# Reading a nanobody's interface with a DUF4160 protein

The target is a DUF4160 domain-containing protein, or possibly one domain of it.

Target sequence: MRVGAYKGYVISVFIRDEHCPPHVHVRGNGWDARFRFSFLDGDVELWDVEPERRQPPMAVLKEIRGAIMQRHYLARARRIWWEYLQTVCLENHSWDWEAREVLPGLLIQPGVYVIARARHDVVGQKTILNLVRAPGFVEIEL

Starting nanobody: DVQLQASGGGSVQAGGSLRLSCVASQNGMEFYTMGWYRQVPGSQRERVALIHKRIKYYAGSVEGRFTISRDNAKNSIYLQMNNLKPEDSAVYYCRAVRDGEYWGQGTQVTVSS

Backbone model:
Amino acid sequence: MRVGAYKGYVISVFIRDEHCPPHVHVRGNGWDARFRFSFLDGDVELWDVEPERRQPPMAVLKEIRGAIMQRHYLARARRIWWEYLQTVCLENHSWDWEAREVLPGLLIQPGVYVIARARHDVVGQKTILNLVRAPGFVEIEL
Amino acid sequence: DVQLQASGGGSVQAGGSLRLSCVASQNGMEFYTMGWYRQVPGSQRERVALIHKRIKYYAGSVEGRFTISRDNAKNSIYLQMNNLKPEDSAVYYCRAVRDGEYWGQGTQVTVSS
């Protein structure tokens, strides 16, 4: 599914046989790059380039990263990922109330709650966390 | 010291709406966790809603009915309470936390059936 393009490089979310973390593919001349994105903040990171020997200059990859970080590209990537893959990739994670952050693992300790469900609200541009055995829920605005 | 002034309480019939306001005495409140708690006599204070930067918390009992918001230019947070129920009747307190903890004086909300 196409997210957009940057200087002719097509940015897509693949919707078949994909796994976490959330990511986009960018196809160049003889290479494919994957960039990780997040349902928790606006961060984007280069994951890899295949094949490595055909990797474009790092300056090109940094420009592409900057393009993906634009709000409308991220919103579209999150929407496509959520609508087709039905996950925000927070299975086996917990919420720390004091630190106000997501932690890896199904943690049992005071003030830390297992994430029972996590979903993306496309209209509201937020991630919603429902917690196991907690009296409430968390919204993270994106 | 941060001083908090809560207002907007009152009496309404079930199904009605109220908007609570909490004004802080200083700038920089975006770095605080701020929120609303409520208490009925003989019970512990209940956390109703919190806001810290891009993160909000809501008690399950107010889902879909209450909305917390922040206006940093006015050093204020708000609690929009819709579809009020008799069990929402309580004294509502504003709280701000960073290094220390500061409370407002509370505002009474009474919902009649």

The target's site comprises strand residues W95, R100 and F137 through E141, with loop residues L40, D41, W97, P135, G136 and L142. Every structure and binding outcome here is predicted by computation, and none is measured.

Numbering is sequential along each chain, not by antibody convention. Mutations are always in the binder, and the residues they contact belong to the target. Each mutant is built on and compared with the working design, the best so far.

## CDR2 and the target's strand

Problem: Binder Y32 has no steady contact, while K56 pairs its backbone with target E139 and forms a salt bridge with E141. Would Y32W with K56R tighten or loosen the predicted grip?

Solution: Neither, likely, so the working design stays. W32 finds no steady partner, and R56 keeps both interactions, presumably because it keeps the charge. Binder R47 also gains packing against target W97, and Y57 a hydrogen bond to G136's backbone.

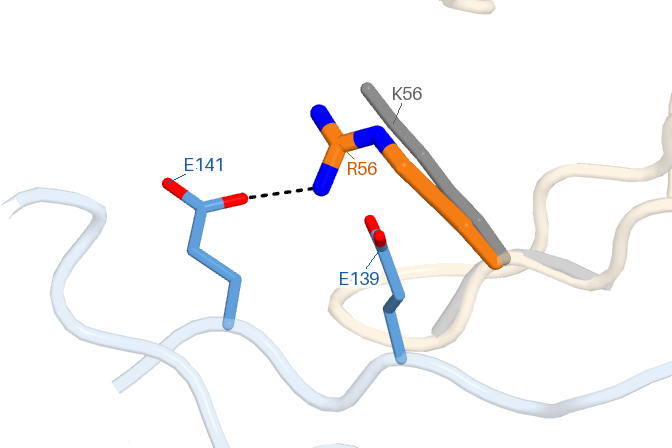
K56R beside target E139 and E141, with the old side chain gray, the new one orange and target residues blue. Throughout, dashed lines are the polar contacts of just the one model drawn; only those that persist from model to model count as bonds in the text.

Problem: Binder H52 hydrogen-bonds to target R100, K56 bridges to E141, Y57 rests on W97 and G136, and Y58 on F137 and E139. After H52K, K56S, Y57F and Y58K, does predicted binding go down?

Solution: Yes, sharply, and no reliable complex emerges. Serine cannot form the salt bridge, and K52 may repel R100, but the causes are inseparable.

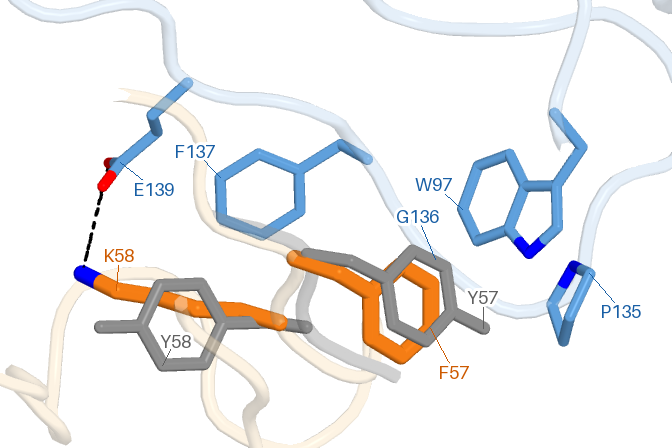
Y57F and Y58K near target W97, G136, F137 and E139.

Problem: Binder T33 hydrogen-bonds to target R100, and R54 to the backbones of L40 and E141. Does the T33Q, R54Y mutant lose predicted affinity?

Solution: Yes, a great deal, and its placement is uncertain. Tyrosine may be a poor substitute for arginine's long, positive side chain in this acidic corner, though Q33 could also contribute.

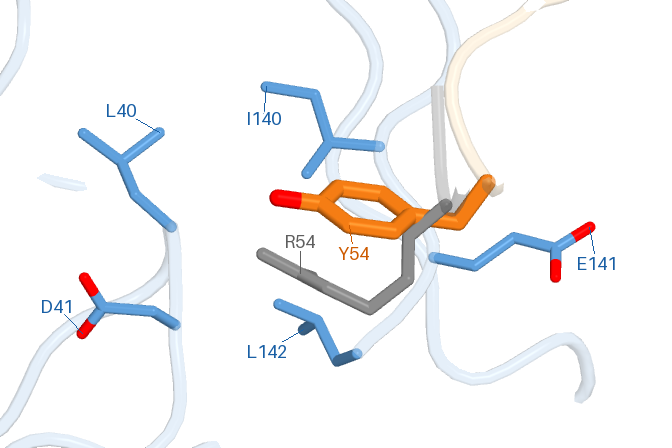
R54Y near target L40, D41 and E141.

## Around target W97 and R100

Problem: Binder T33 hydrogen-bonds to target R100, and Y57 lies against W97 and G136. How would T33P with Y57I change predicted engagement?

Solution: It strengthens greatly, and this becomes the working design. P33 only grazes R100, I57 packs against W97 and R100, and binder G60 loses its backbone bond to P135. Isoleucine may fit better between the tryptophan ring and arginine's hydrocarbon stem, while proline may stiffen CDR1. Neither is tested alone.

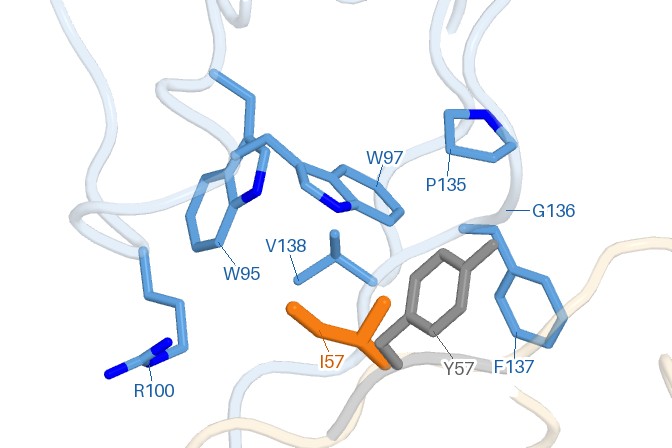
Y57I among target W95, W97, R100 and G136.

Problem: Binder H52, I55 and I57 surround target R100, with I55 also on W95 and I57 on W97, while R54 contacts L40, D41 and E141. Do H52W, R54H, I55M and I57Y together favor predicted binding or disfavor it?

Solution: They strongly disfavor it, leaving no dependable binding arrangement. Larger rings at 52 and 57 may crowd the interface.

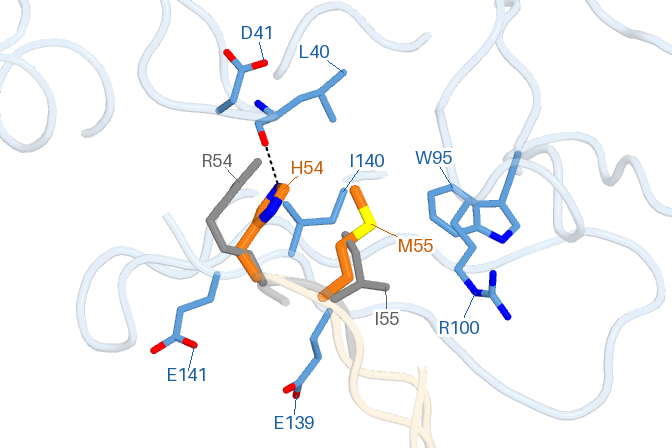
R54H and I55M near target D41, W95, R100 and E141.

Problem: Binder P33 and L50 brush target R100, H52 hydrogen-bonds to it, and K56 bridges to E141. Would P33R, L50F, H52N and K56H tighten or loosen the predicted grip?

Solution: Loosen it greatly, and the mutant cannot be placed with confidence. Plausible costs include a positive charge beside R100 and a mostly neutral histidine facing E141.

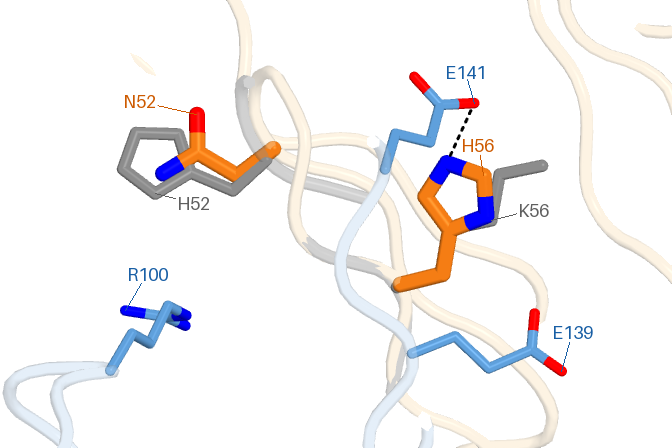
K56H and H52N with target R100, E139 and E141.

## Along target F137 to E141

Problem: Binder P33 grazes target R100, and K56 engages E139 and E141. After P33V and K56Y, does predicted binding fall?

Solution: Yes, it falls. V33 still grazes R100. Y56 keeps the backbone bond and packs against E139, but the salt bridge is gone, which is the likelier cost.

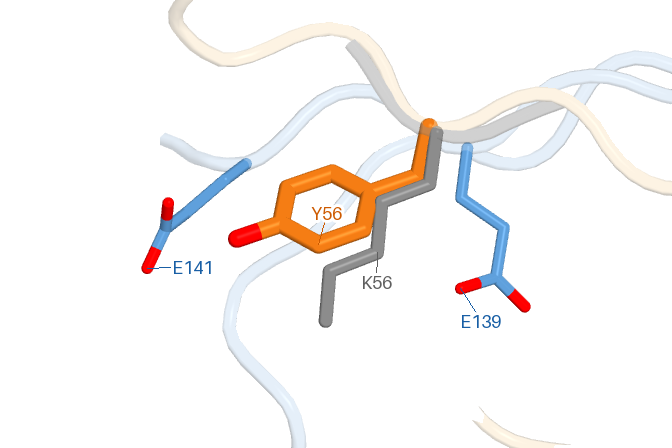
K56Y beside target E139 and E141.

Problem: Binder P33 and I57 lie by target R100, I57 also touching W97; K56 and Y58 pair with E139 and F137. Does the P33M, K56R, I57T, Y58I mutant lose predicted affinity?

Solution: Yes, heavily, with no trustworthy structure to inspect. K56R was tolerated earlier, so suspicion falls on the others, including the smaller packing surfaces at 57 and 58.

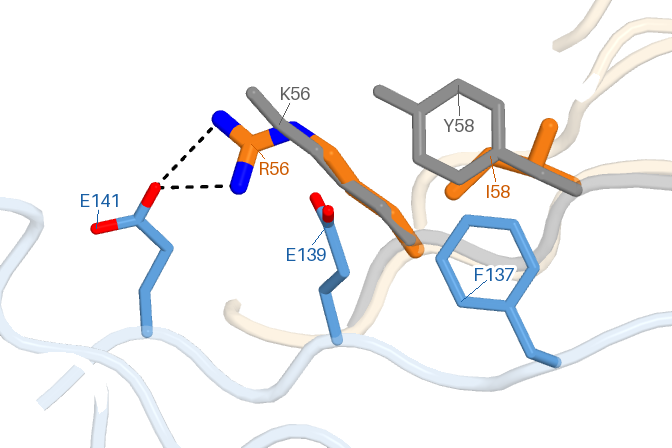
Y58I and K56R along target F137, E139 and E141.

Problem: Binder L50, H52 and I55 border target R100, I55 also meets W95, and Y58 covers F137 and E139. How would L50R, H52Y, I55V and Y58F change predicted engagement?

Solution: It weakens severely, and no convincing complex forms. R50 may repel R100, and valine offers less surface than isoleucine.

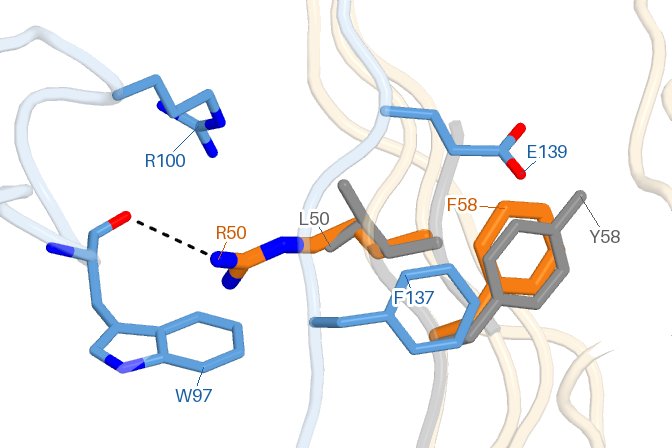
Y58F and L50R near target W97, R100, F137 and E139.

Problem: Binder I55 and I57 pack around target W95, W97 and R100, Y58 covers F137, and A59 skims P135 through F137. Do I55D, I57V, Y58K and A59Y favor predicted binding or disfavor it?

Solution: They disfavor it greatly, and the binding mode is unresolved. Putting charges where nonpolar surfaces meet is a plausible cause.

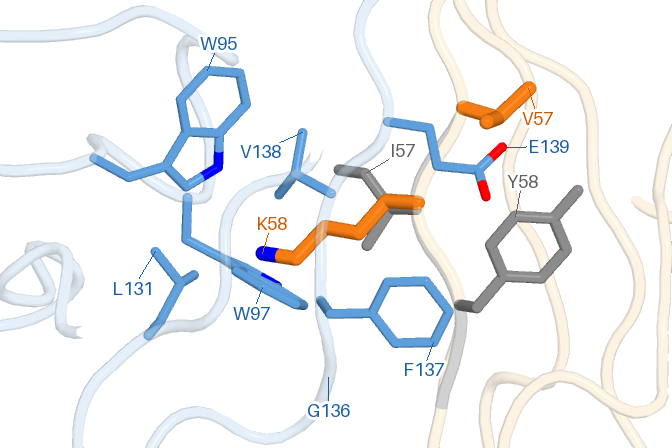
Y58K and I57V near target W95, W97, F137 and E139, with the mutant laid onto the earlier design's pose.

Problem: Binder H52 bonds to target R100, R54 to L40 and E141, and I57 and Y58 rest on W97 and F137 respectively. Would H52Y, R54K, I57Q and Y58W tighten or loosen the predicted grip?

Solution: Loosen it. Q57 gains hydrogen bonds to W95 and W97's backbone, and W58 gains one to E139. However, Y52 only packs on R100, K54 loses L40 and D41, and the unchanged K56 loses its salt bridge. The new bonds apparently do not repay these losses.

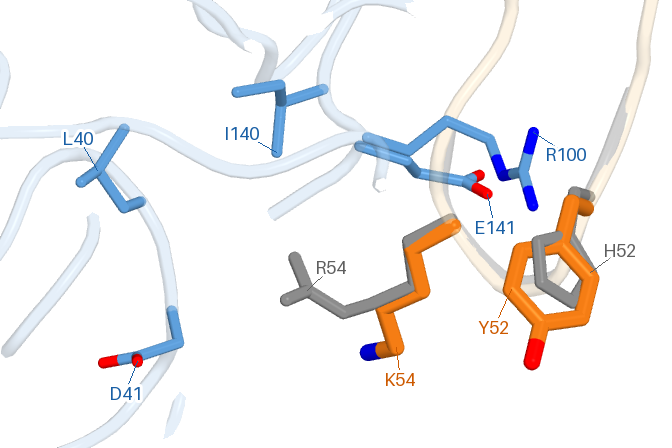
R54K and H52Y with target L40, D41, R100 and E141.

## The target's aromatic side chains

Problem: Binder P33 grazes target R100, and I57 packs against W97 and R100. After P33S and I57Y, does predicted binding drop?

Solution: Yes, steeply. S33 hydrogen-bonds to R100, Y57 returns to W97 and G136, and binder G60 regains its bond to P135. This recreates the starting contacts, suggesting that those hydrogen bonds are worth less than the fit of proline and isoleucine together.

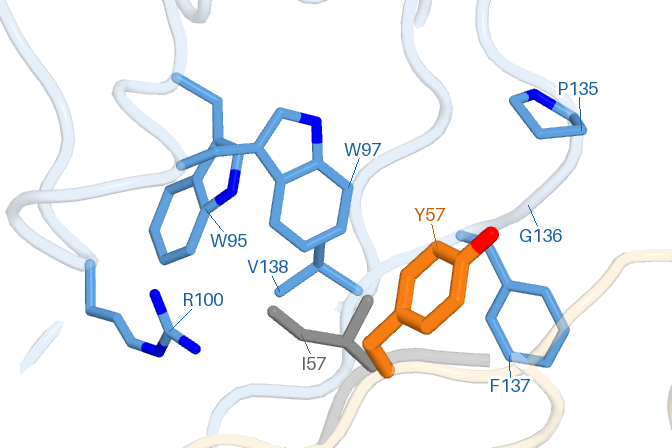
I57Y among target W97, R100, P135 and G136.

Problem: Binder I55 packs against target W95 and R100, and Y58 against F137 and E139. Does the I55V, Y58L mutant lose predicted affinity?

Solution: Yes, by a wide margin. V55 keeps W95 but loses R100, while L58 keeps the same partners without a flat ring. Either could thin the packing.

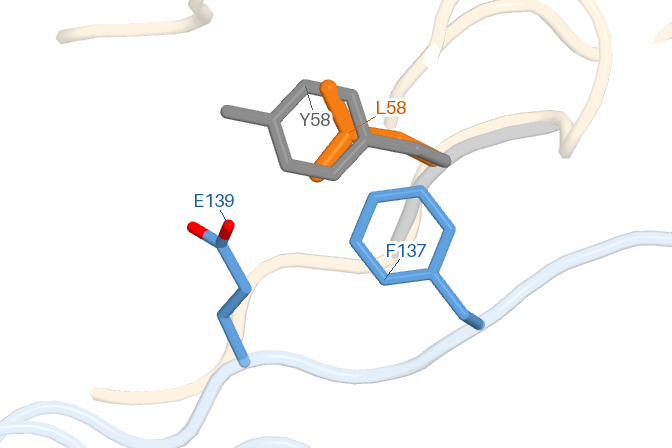
Y58L beside target F137 and E139.

## CDR2 and its neighboring loops

Problem: Binder K53 has no steady contact, and K56 engages target E139 and E141. How would K53R with K56R change predicted engagement?

Solution: It stays about level, and the mutant is set aside. R53 remains uninvolved and R56 preserves the interactions, so either positive residue seems to serve.

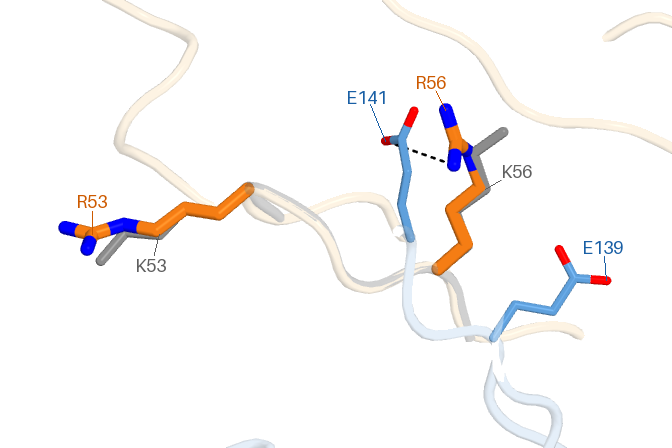
K56R and K53R, with target E139 and E141.

Problem: Binder F31, Y32 and V97 have no steady contacts, and K56 bridges to target E141. Do F31D, Y32W, K56R and V97A favor predicted binding or disfavor it?

Solution: They favor it, and all four enter the working design. R56 adds packing against E141, and P33 now packs against R100. The other three mutated residues still lack steady partners, so contacts explain little. Since Y32W with K56R was neutral earlier, F31D, V97A or the combination may act indirectly.

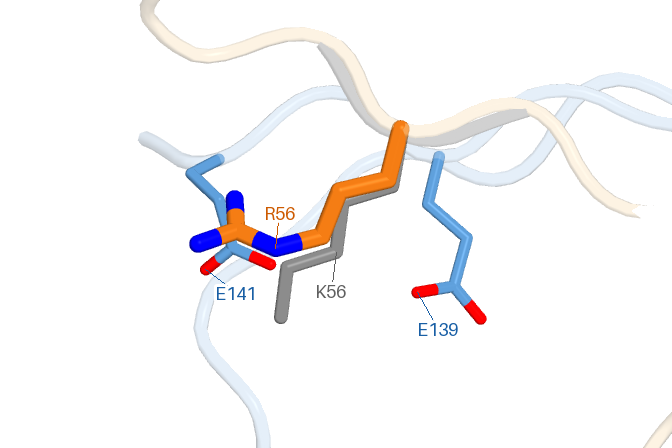
K56R alongside target E139 and E141.

Problem: Binder L50 brushes target R100, and I57 packs against W97 and R100. Would L50Y with I57V tighten or loosen the predicted grip?

Solution: Loosen it greatly. Y50 packs against R100 and hydrogen-bonds to it, while V57 retains only W97. The added bond apparently cannot offset crowding by tyrosine or lost packing at 57.

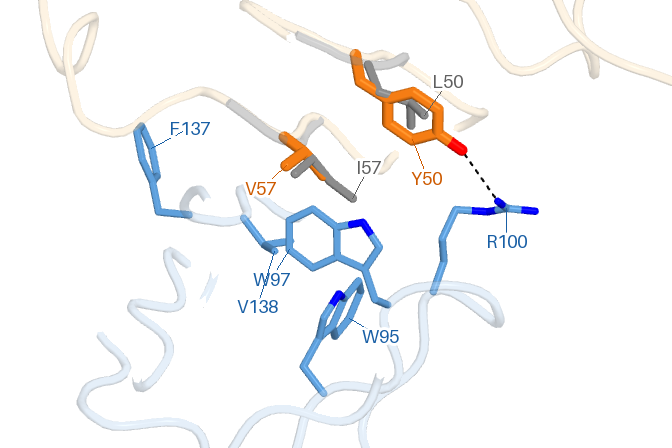
I57V and L50Y near target W95, W97 and R100.

Problem: Binder P33 packs against target R100, L50 brushes it, Y58 covers F137 and E139, and A59 skims P135 through F137. After P33V, L50I, Y58F and A59T, does predicted binding go down?

Solution: No, it holds about level, and the working design stays. V33 only grazes R100, and the others keep their contacts. F58 suggests that the ring matters more than its hydroxyl.

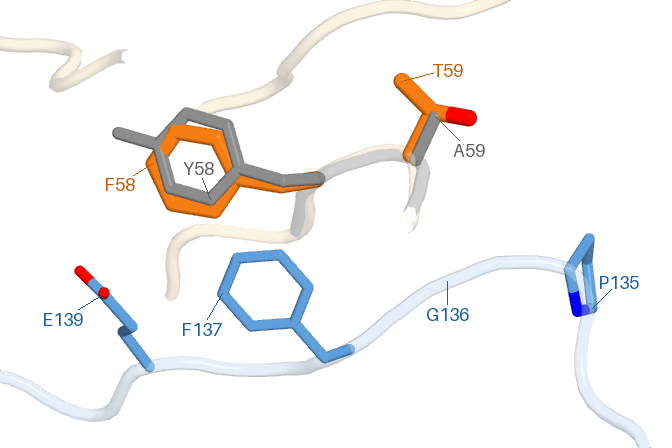
Y58F and A59T beside target P135, G136, F137 and E139.

## What this target wants

The best design carries F31D, Y32W, T33P, K56R, Y57I and V97A. Its modelled interface is confident, and its predicted binding is far better than the start's.

Final nanobody: DVQLQASGGGSVQAGGSLRLSCVASQNGMEDWPMGWYRQVPGSQRERVALIHKRIRIYAGSVEGRFTISRDNAKNSIYLQMNNLKPEDSAVYYCRAARDGEYWGQGTQVTVSS

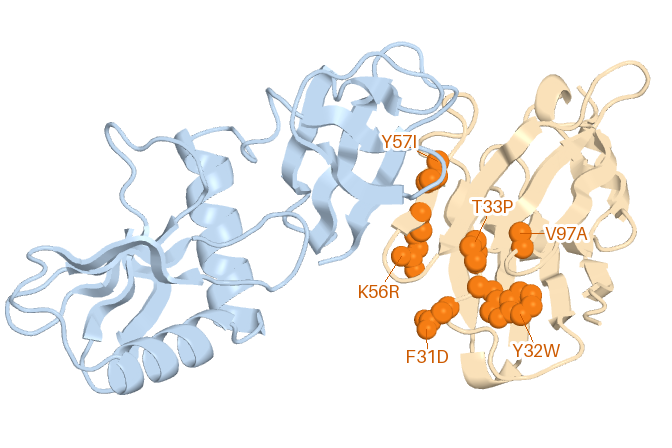
The final complex, target pale blue and binder pale orange, with side chains that differ from the start as orange spheres.

The predictions favor a CDR2 that lies along the target's strand, with the backbones of binder 54, 56 and 58 bonding to target E141, E139 and F137. They favor arginine at 54, reaching L40 and D41, lysine or arginine at 56 for the E141 salt bridge, and tyrosine or phenylalanine at 58 over F137. Framework R47 and E63 add packing against target W97 and F137.

Around target R100, they favor histidine at 52 for a hydrogen bond, and isoleucines at 55 and 57 that also cover W95 and W97. Proline suits 33, with valine apparently tolerated, and leucine or isoleucine suits 50.

Although mutations always came in groups, the predictions argue against shrinking either isoleucine, losing the charge at 56 or the ring at 58, placing bulky or positive residues beside R100, and trading close packing for extra hydrogen bonds.